# Side-chain replacements in a minibinder against Wag31

This site on the cell wall synthesis protein Wag31, from Mycobacteriales, posed a mixed chemical problem: nonpolar side chains lay among acidic ones, beside a loop with exposed backbone. A binder had to cover the greasy surface without stranding polar groups away from water. All structures and binding effects here, however plausible, were computed, not measured.

Target sequence: MSKWSAIWGRPKNQPASASPGRPVGHLSAGDIDNVAFAKPPIGQRGYNMDEVDSFLAVVAGRFRDDPNAAGIAPADIRNVAFSKPPLGQRGYNEDEVDAFLELCAAELGRRLQEG

Starting minibinder, 93 residues: SLFLFSASMAIVRKYQERAREAIAREGPGAAPEILERALRGAVRELRRALRELGADPETIEPYVAAVMVAWKRLMRRYLSREEVREIKRRVLQ

The predicted pose of the binder on its target:
Amino acid sequence: MSKWSAIWGRPKNQPASASPGRPVGHLSAGDIDNVAFAKPPIGQRGYNMDEVDSFLAVVAGRFRDDPNAAGIAPADIRNVAFSKPPLGQRGYNEDEVDAFLELCAAELGRRLQEG
Amino acid sequence: SLFLFSASMAIVRKYQERAREAIAREGPGAAPEILERALRGAVRELRRALRELGADPETIEPYVAAVMVAWKRLMRRYLSREEVREIKRRVLQ
């Protein structure tokens, strides 16, 4: 970890850095807690929002756990399935959820290799 | 931060809308060429945009993979699984 003395005395070397375990663009558990998805296109119902939210809570928990602890693996994230929302409701955009889950799986895989 | 994800989805939406409009104009027989061109454009713009936002190549590759995942439904509307796989392979070369 670099020292923070550069804050007061060094030009342009103040890092507004991510923590060492969360470089720019790598997901944190907090990112998973805060993600928002678009609604599905007209004619599509999307994914059941409660199911997606519940699964993402499990993923965020896994990100917070000891890498060596038992828990879901990247393949579990890539293979998850969600039902359609209840009739009369539109869910989350399926393509955006699927893309975000791919980012989660990739980041979990990286963390597991480091631990 | 979620900024790179939001930027990635904005690019996906832009190129998918262009692809849908082009297919509507030219007919579904043109879909393979239109989809490959649009996906290639989306990936090129994604790499450029994320580089400009400070992401290094190892950080960018998961976002490329995520974009490929986000295109699956649109492509499968017009193309077989094998055709989608071949387009993805060519785009990633």

Each mutant was built on and compared with the baseline, the best design up to that point.

## Leu4 to Ala, Phe5 to Gln

In binder helix 1, Leu4 touched target Gly25, and Phe5 lay among target Val35, Phe37, Glu96, Ala99, Phe100 and Leu103. The prediction for the pair: a far worse binder. Ala4 met target Val24, while Gln5 kept only Phe100 and Leu103. Lost nonpolar burial was a likely cause, though the replacements were not separated.

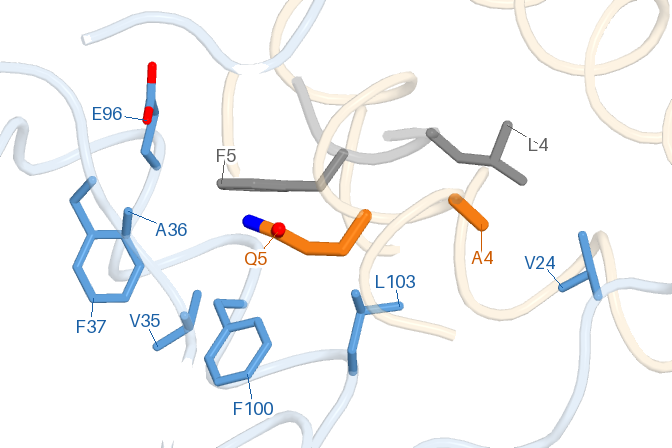
Phe5 to Gln and Leu4 to Ala near target Val24, Phe100 and Leu103, with old side chains gray, new ones orange and target residues blue. Only one of the repeated predictions is pictured each time, with dashes for its possible hydrogen bonds; the text counts only contacts that most of the models share.

## Leu2 to Phe

Leu2, in helix 1, rested against target Asp31, Asn34, Val35 and Phe100. In the model, the mutant seemed to bind less strongly than the baseline. Phe2 made a backbone hydrogen bond to Asp31 but lost leucine's packing, suggesting that the ring fitted poorly.

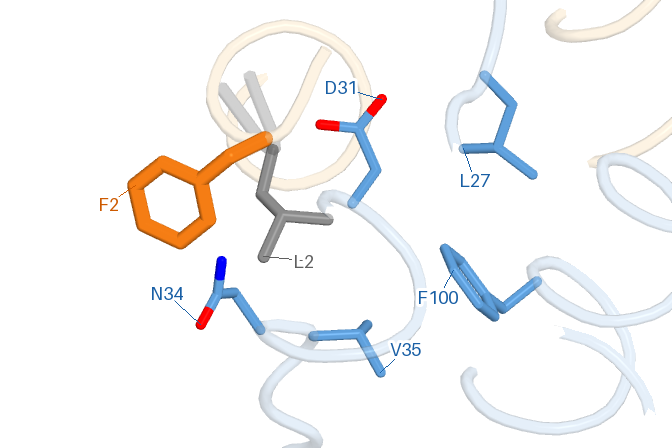
Leu2 to Phe, with target Asp31, Asn34, Val35 and Phe100.

## Leu4 to Gln, Gln16 to Asn

Leu4 touched target Gly25, while Gln16, further along helix 1, grazed target Asp95. Set against the baseline, this mutant was a weaker predicted binder. Gln4 only brushed target Pro23, Val24 and Gly25, and Asn16 had no lasting partner. Either replacement could have been responsible.

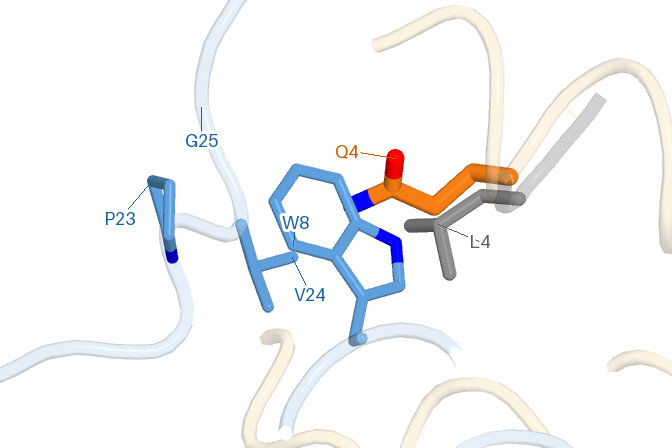
Leu4 to Gln, with target Pro23, Val24 and Gly25.

## Ala66 to Phe

Ala66, in helix 3, sat against target Ala99, Glu102 and Leu103. I counted this replacement a heavy loser for predicted binding. The binder could not be placed reliably, perhaps because the ring needed more room than the facing helices allowed.

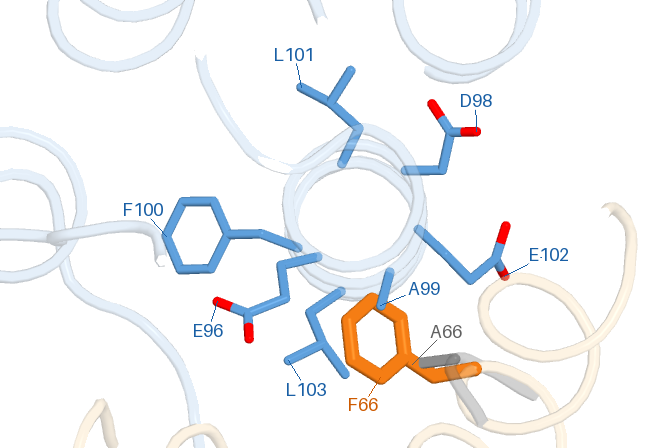
Ala66 to Phe, laid onto the baseline's pose, with target Ala99, Glu102 and Leu103.

## Ala66 to Tyr

Tyrosine replaced the same methyl group facing target Ala99, Glu102 and Leu103. Computed binding went down sharply. Again no dependable arrangement emerged, consistent with a space too tight for either aromatic ring.

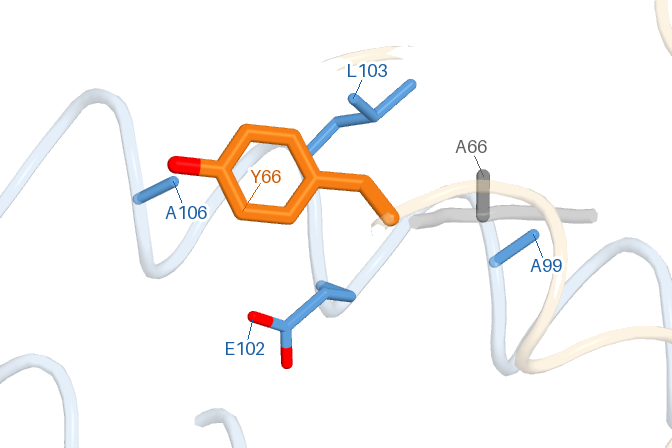
Ala66 to Tyr, with target Ala99, Glu102, Leu103 and Ala106.

## Leu2 to Val, Arg73 to Asn

Leu2 touched target Asp31, Asn34, Val35 and Phe100. Arg73, in helix 3, hydrogen-bonded to target Tyr47 and formed salt bridges with Glu94, Asp95 and Asp98. Grafting both replacements onto the baseline loosened its modelled grip. Val2 kept only Asp31 and Asn34, and Asn73 touched and hydrogen-bonded to Asp95. Shorter nonpolar reach, lost charge pairing or both could explain the decline.

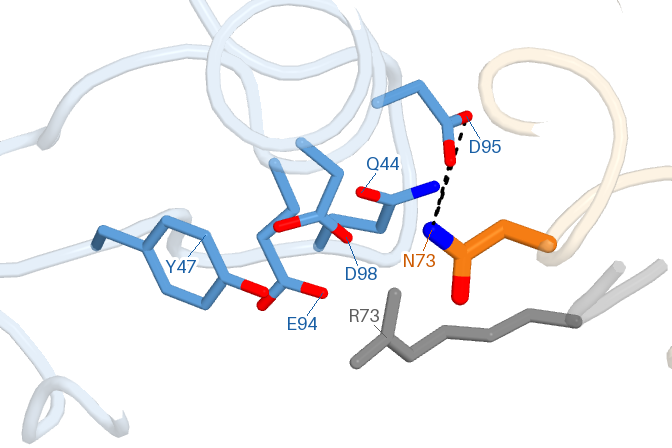
Arg73 to Asn, with target Tyr47, Glu94, Asp95 and Asp98.

## Tyr63 to Val

Tyr63, in helix 3, lay against target Gly25 and Leu103 and hydrogen-bonded to the Gly25 backbone. The computed verdict: a much worse binder. Its position on the target became uncertain. Short and lacking a hydroxyl, valine probably could not link the target's loop and helix.

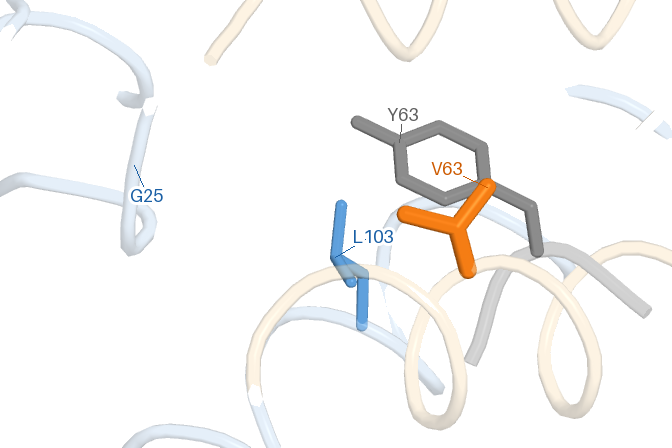
Tyr63 to Val, with target Gly25 and Leu103.

## Tyr63 to Leu

Leucine replaced the tyrosine spanning target Gly25 and Leu103. This mutant appeared to bind far less strongly than the baseline in the prediction. Leu63 kept Leu103 but lost Gly25, and the binder shifted, with its Leu2 leaving target Phe100. Nonpolar contact alone seemed insufficient here.

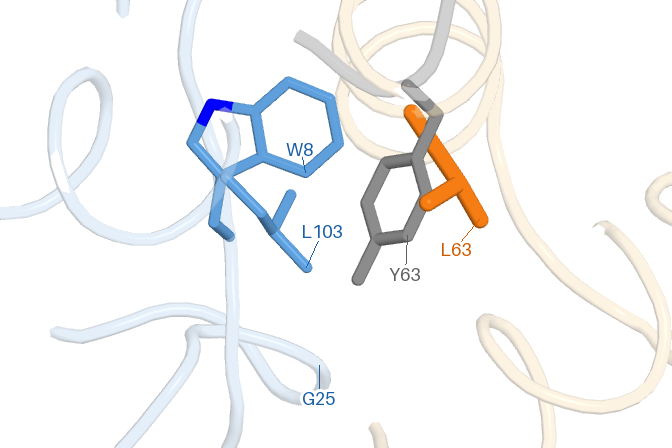
Tyr63 to Leu, with target Trp8, Gly25 and Leu103.

## Ala55 to Ile

Ala55, in a binder loop, had no consistent contact with the target. Compared with the baseline, the mutant was a stronger predicted binder, and it became the new baseline. Ile55 reached target Val24. That nonpolar contact apparently outweighed the loss of two others, binder Ser1's backbone hydrogen bond to target Asp31 and binder Leu4's contact with target Gly25.

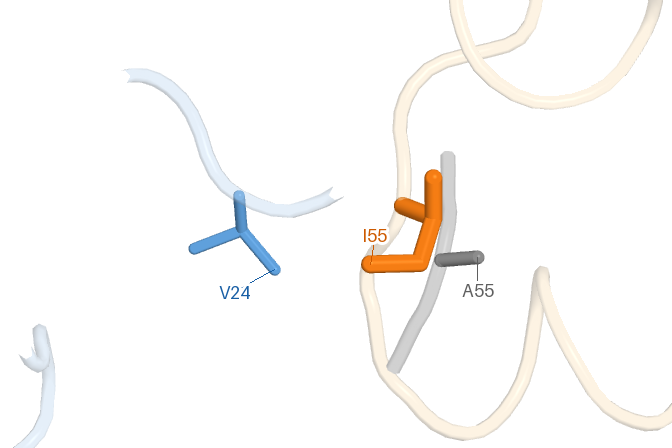
Ala55 to Ile, with target Val24.

## Leu2 to His

Leu2 still lay against target Asp31, Asn34, Val35 and Phe100. I judged histidine a loser for modelled binding. His2 kept Asp31 and Asn34 and made a backbone hydrogen bond to Asp31. Like phenylalanine and valine, it missed Val35 and Phe100, which suggested that leucine's value lay in reaching them.

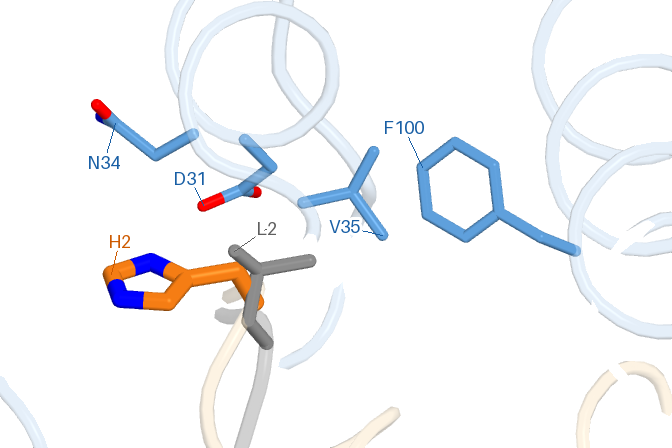
Leu2 to His, with target Asp31, Asn34, Val35 and Phe100.

## Ala7 to Leu, Pro62 to Thr

In the baseline, Ala7 of helix 1 touched target Trp4, and Pro62 of helix 3 touched target Ala106. Predicted binding went up, and both replacements were carried forward. Leu7 had no stable target contact, and Thr62 kept Ala106. Binder Ser1 regained its bond to target Asp31, while binder Ala65 left target Glu102. These contacts did not clearly explain the gain. Removing proline may have steadied the helix, but neither replacement was tested alone.

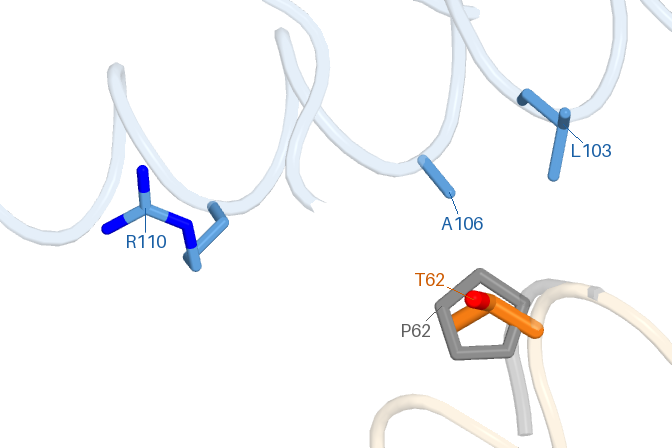
Pro62 to Thr, with target Leu103, Ala106 and Arg110.

## Tyr63 to Trp, Ala70 to Asn

Tyr63 bridged target Gly25 and Leu103, and Ala70, also in helix 3, touched target Asp95. Adding this pair to the baseline greatly loosened its computed grip. No trustworthy placement was found. Either larger side chain might have crowded the interface, and tryptophan also lacked tyrosine's hydroxyl.

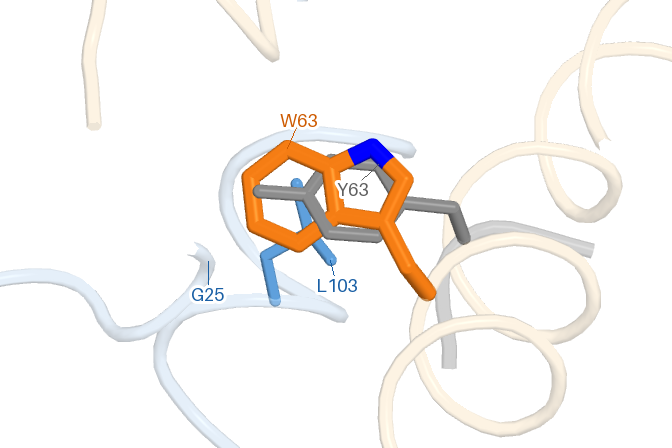
Tyr63 to Trp, with target Gly25 and Leu103.

## Val69 to Lys

Val69, in helix 3, leaned on target Asp98 and Glu102. The prediction: essentially no change in binding, so the baseline kept valine. Lys69 touched the same acids without forming a salt bridge, which may be why its charge brought no benefit.

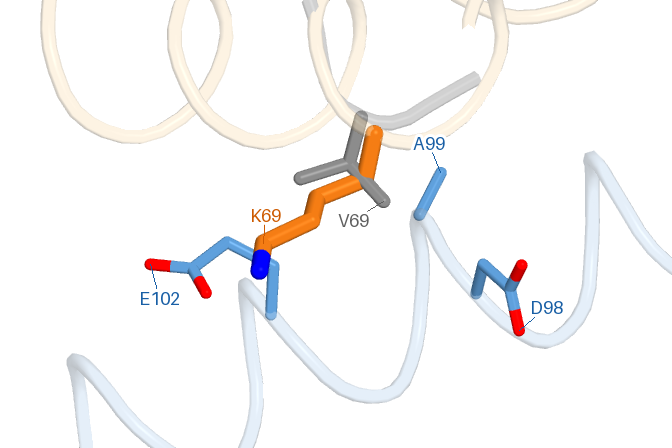
Val69 to Lys, with target Asp98, Ala99 and Glu102.

## Phe5 to Val

Phe5 nestled among target Val35, Phe37, Glu96, Ala99, Phe100 and Leu103. As modelled, the mutant seemed to bind much less strongly than the baseline. Val5 retained only Phe100, the binder moved, and its Leu2 lost contact with target Phe100. Valine was probably too small to fill the ring's place.

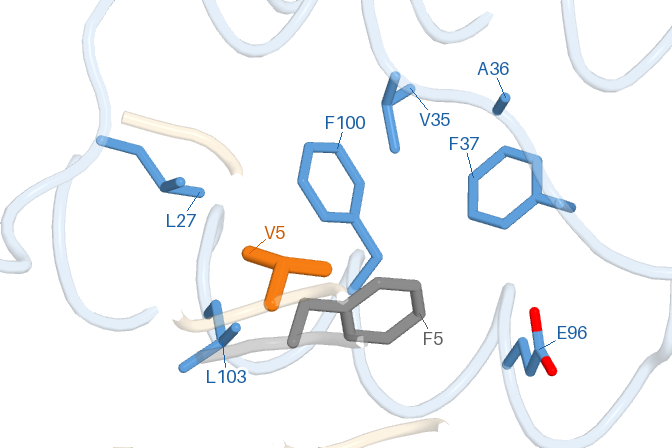
Phe5 to Val, with target Val35, Phe37, Phe100 and Leu103.

## Tyr63 to His

Histidine replaced the tyrosine that touched target Leu103 and bonded to the target's Gly25 backbone. Against the baseline, this mutant was a weaker computed binder. His63 held only Leu103, and binder Ile55 lost target Val24. The penalty was milder than with valine or leucine, perhaps because a small flat ring partly imitated tyrosine without reaching the loop.

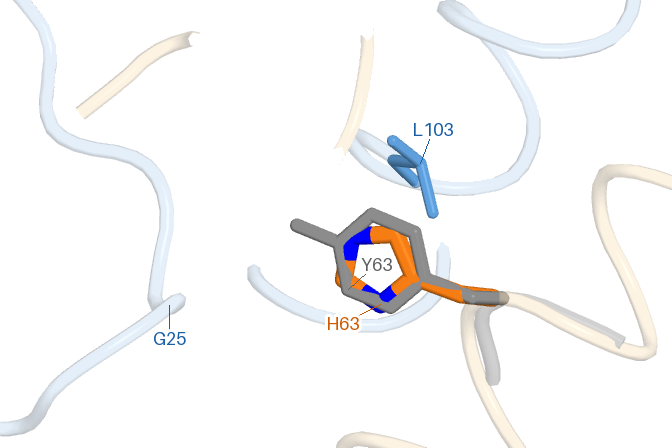
Tyr63 to His, with target Gly25 and Leu103.

## Phe5 to Leu

Leucine replaced the ring set among target Val35, Phe37, Glu96, Ala99, Phe100 and Leu103. I called it a loser by a wide margin for predicted binding. Leu5 reached only Phe100 and Leu103, and binder Met9 lost target Ala99. The ring's size and shape evidently mattered beyond its hydrophobicity.

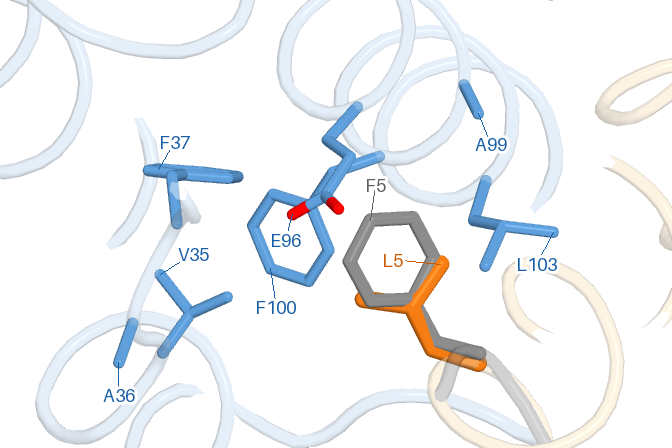
Phe5 to Leu, with target Val35, Phe37, Phe100 and Leu103.

## The resulting design and the target's preferences

The best design carried Ala7 to Leu, Ala55 to Ile and Pro62 to Thr. It was predicted to bind far better than the starting design, with a confidently modelled interface.

Final sequence: SLFLFSLSMAIVRKYQERAREAIAREGPGAAPEILERALRGAVRELRRALRELGIDPETIETYVAAVMVAWKRLMRRYLSREEVREIKRRVLQ

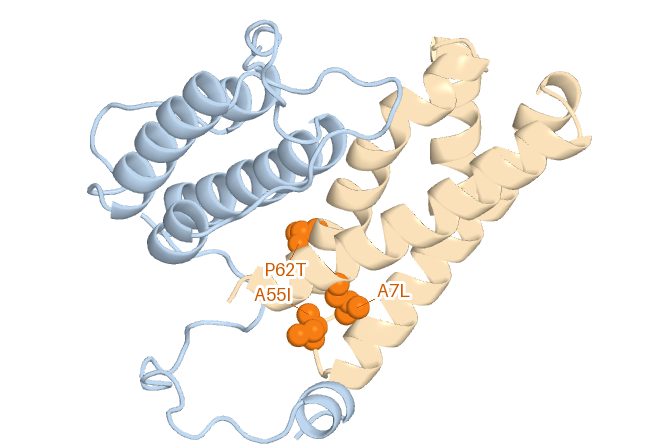
The final complex, with the target pale blue, the binder pale orange and the replaced side chains Leu7, Ile55 and Thr62 as orange spheres.

The predictions favored an interface carried by binder helices 1 and 3. Position 5 called for phenylalanine in the nonpolar patch around target Val35, Phe37, Phe100 and Leu103, and position 2 for leucine at its edge. Position 63 called for tyrosine, linking target Leu103 to the Gly25 backbone, and position 66 for a small side chain such as alanine. Binder Arg73 suited the target's acidic cluster, although its contribution was never isolated.

Predicted gains came outside this core, from isoleucine at 55 reaching target Val24 and from binder Leu7 and Thr62 as a pair. Position 69 accepted valine or lysine. The predictions argued against smaller side chains at 5, aromatic bulk at 66, anything at 63 that gave up the backbone hydrogen bond, and replacements at 2 that abandoned target Val35 and Phe100.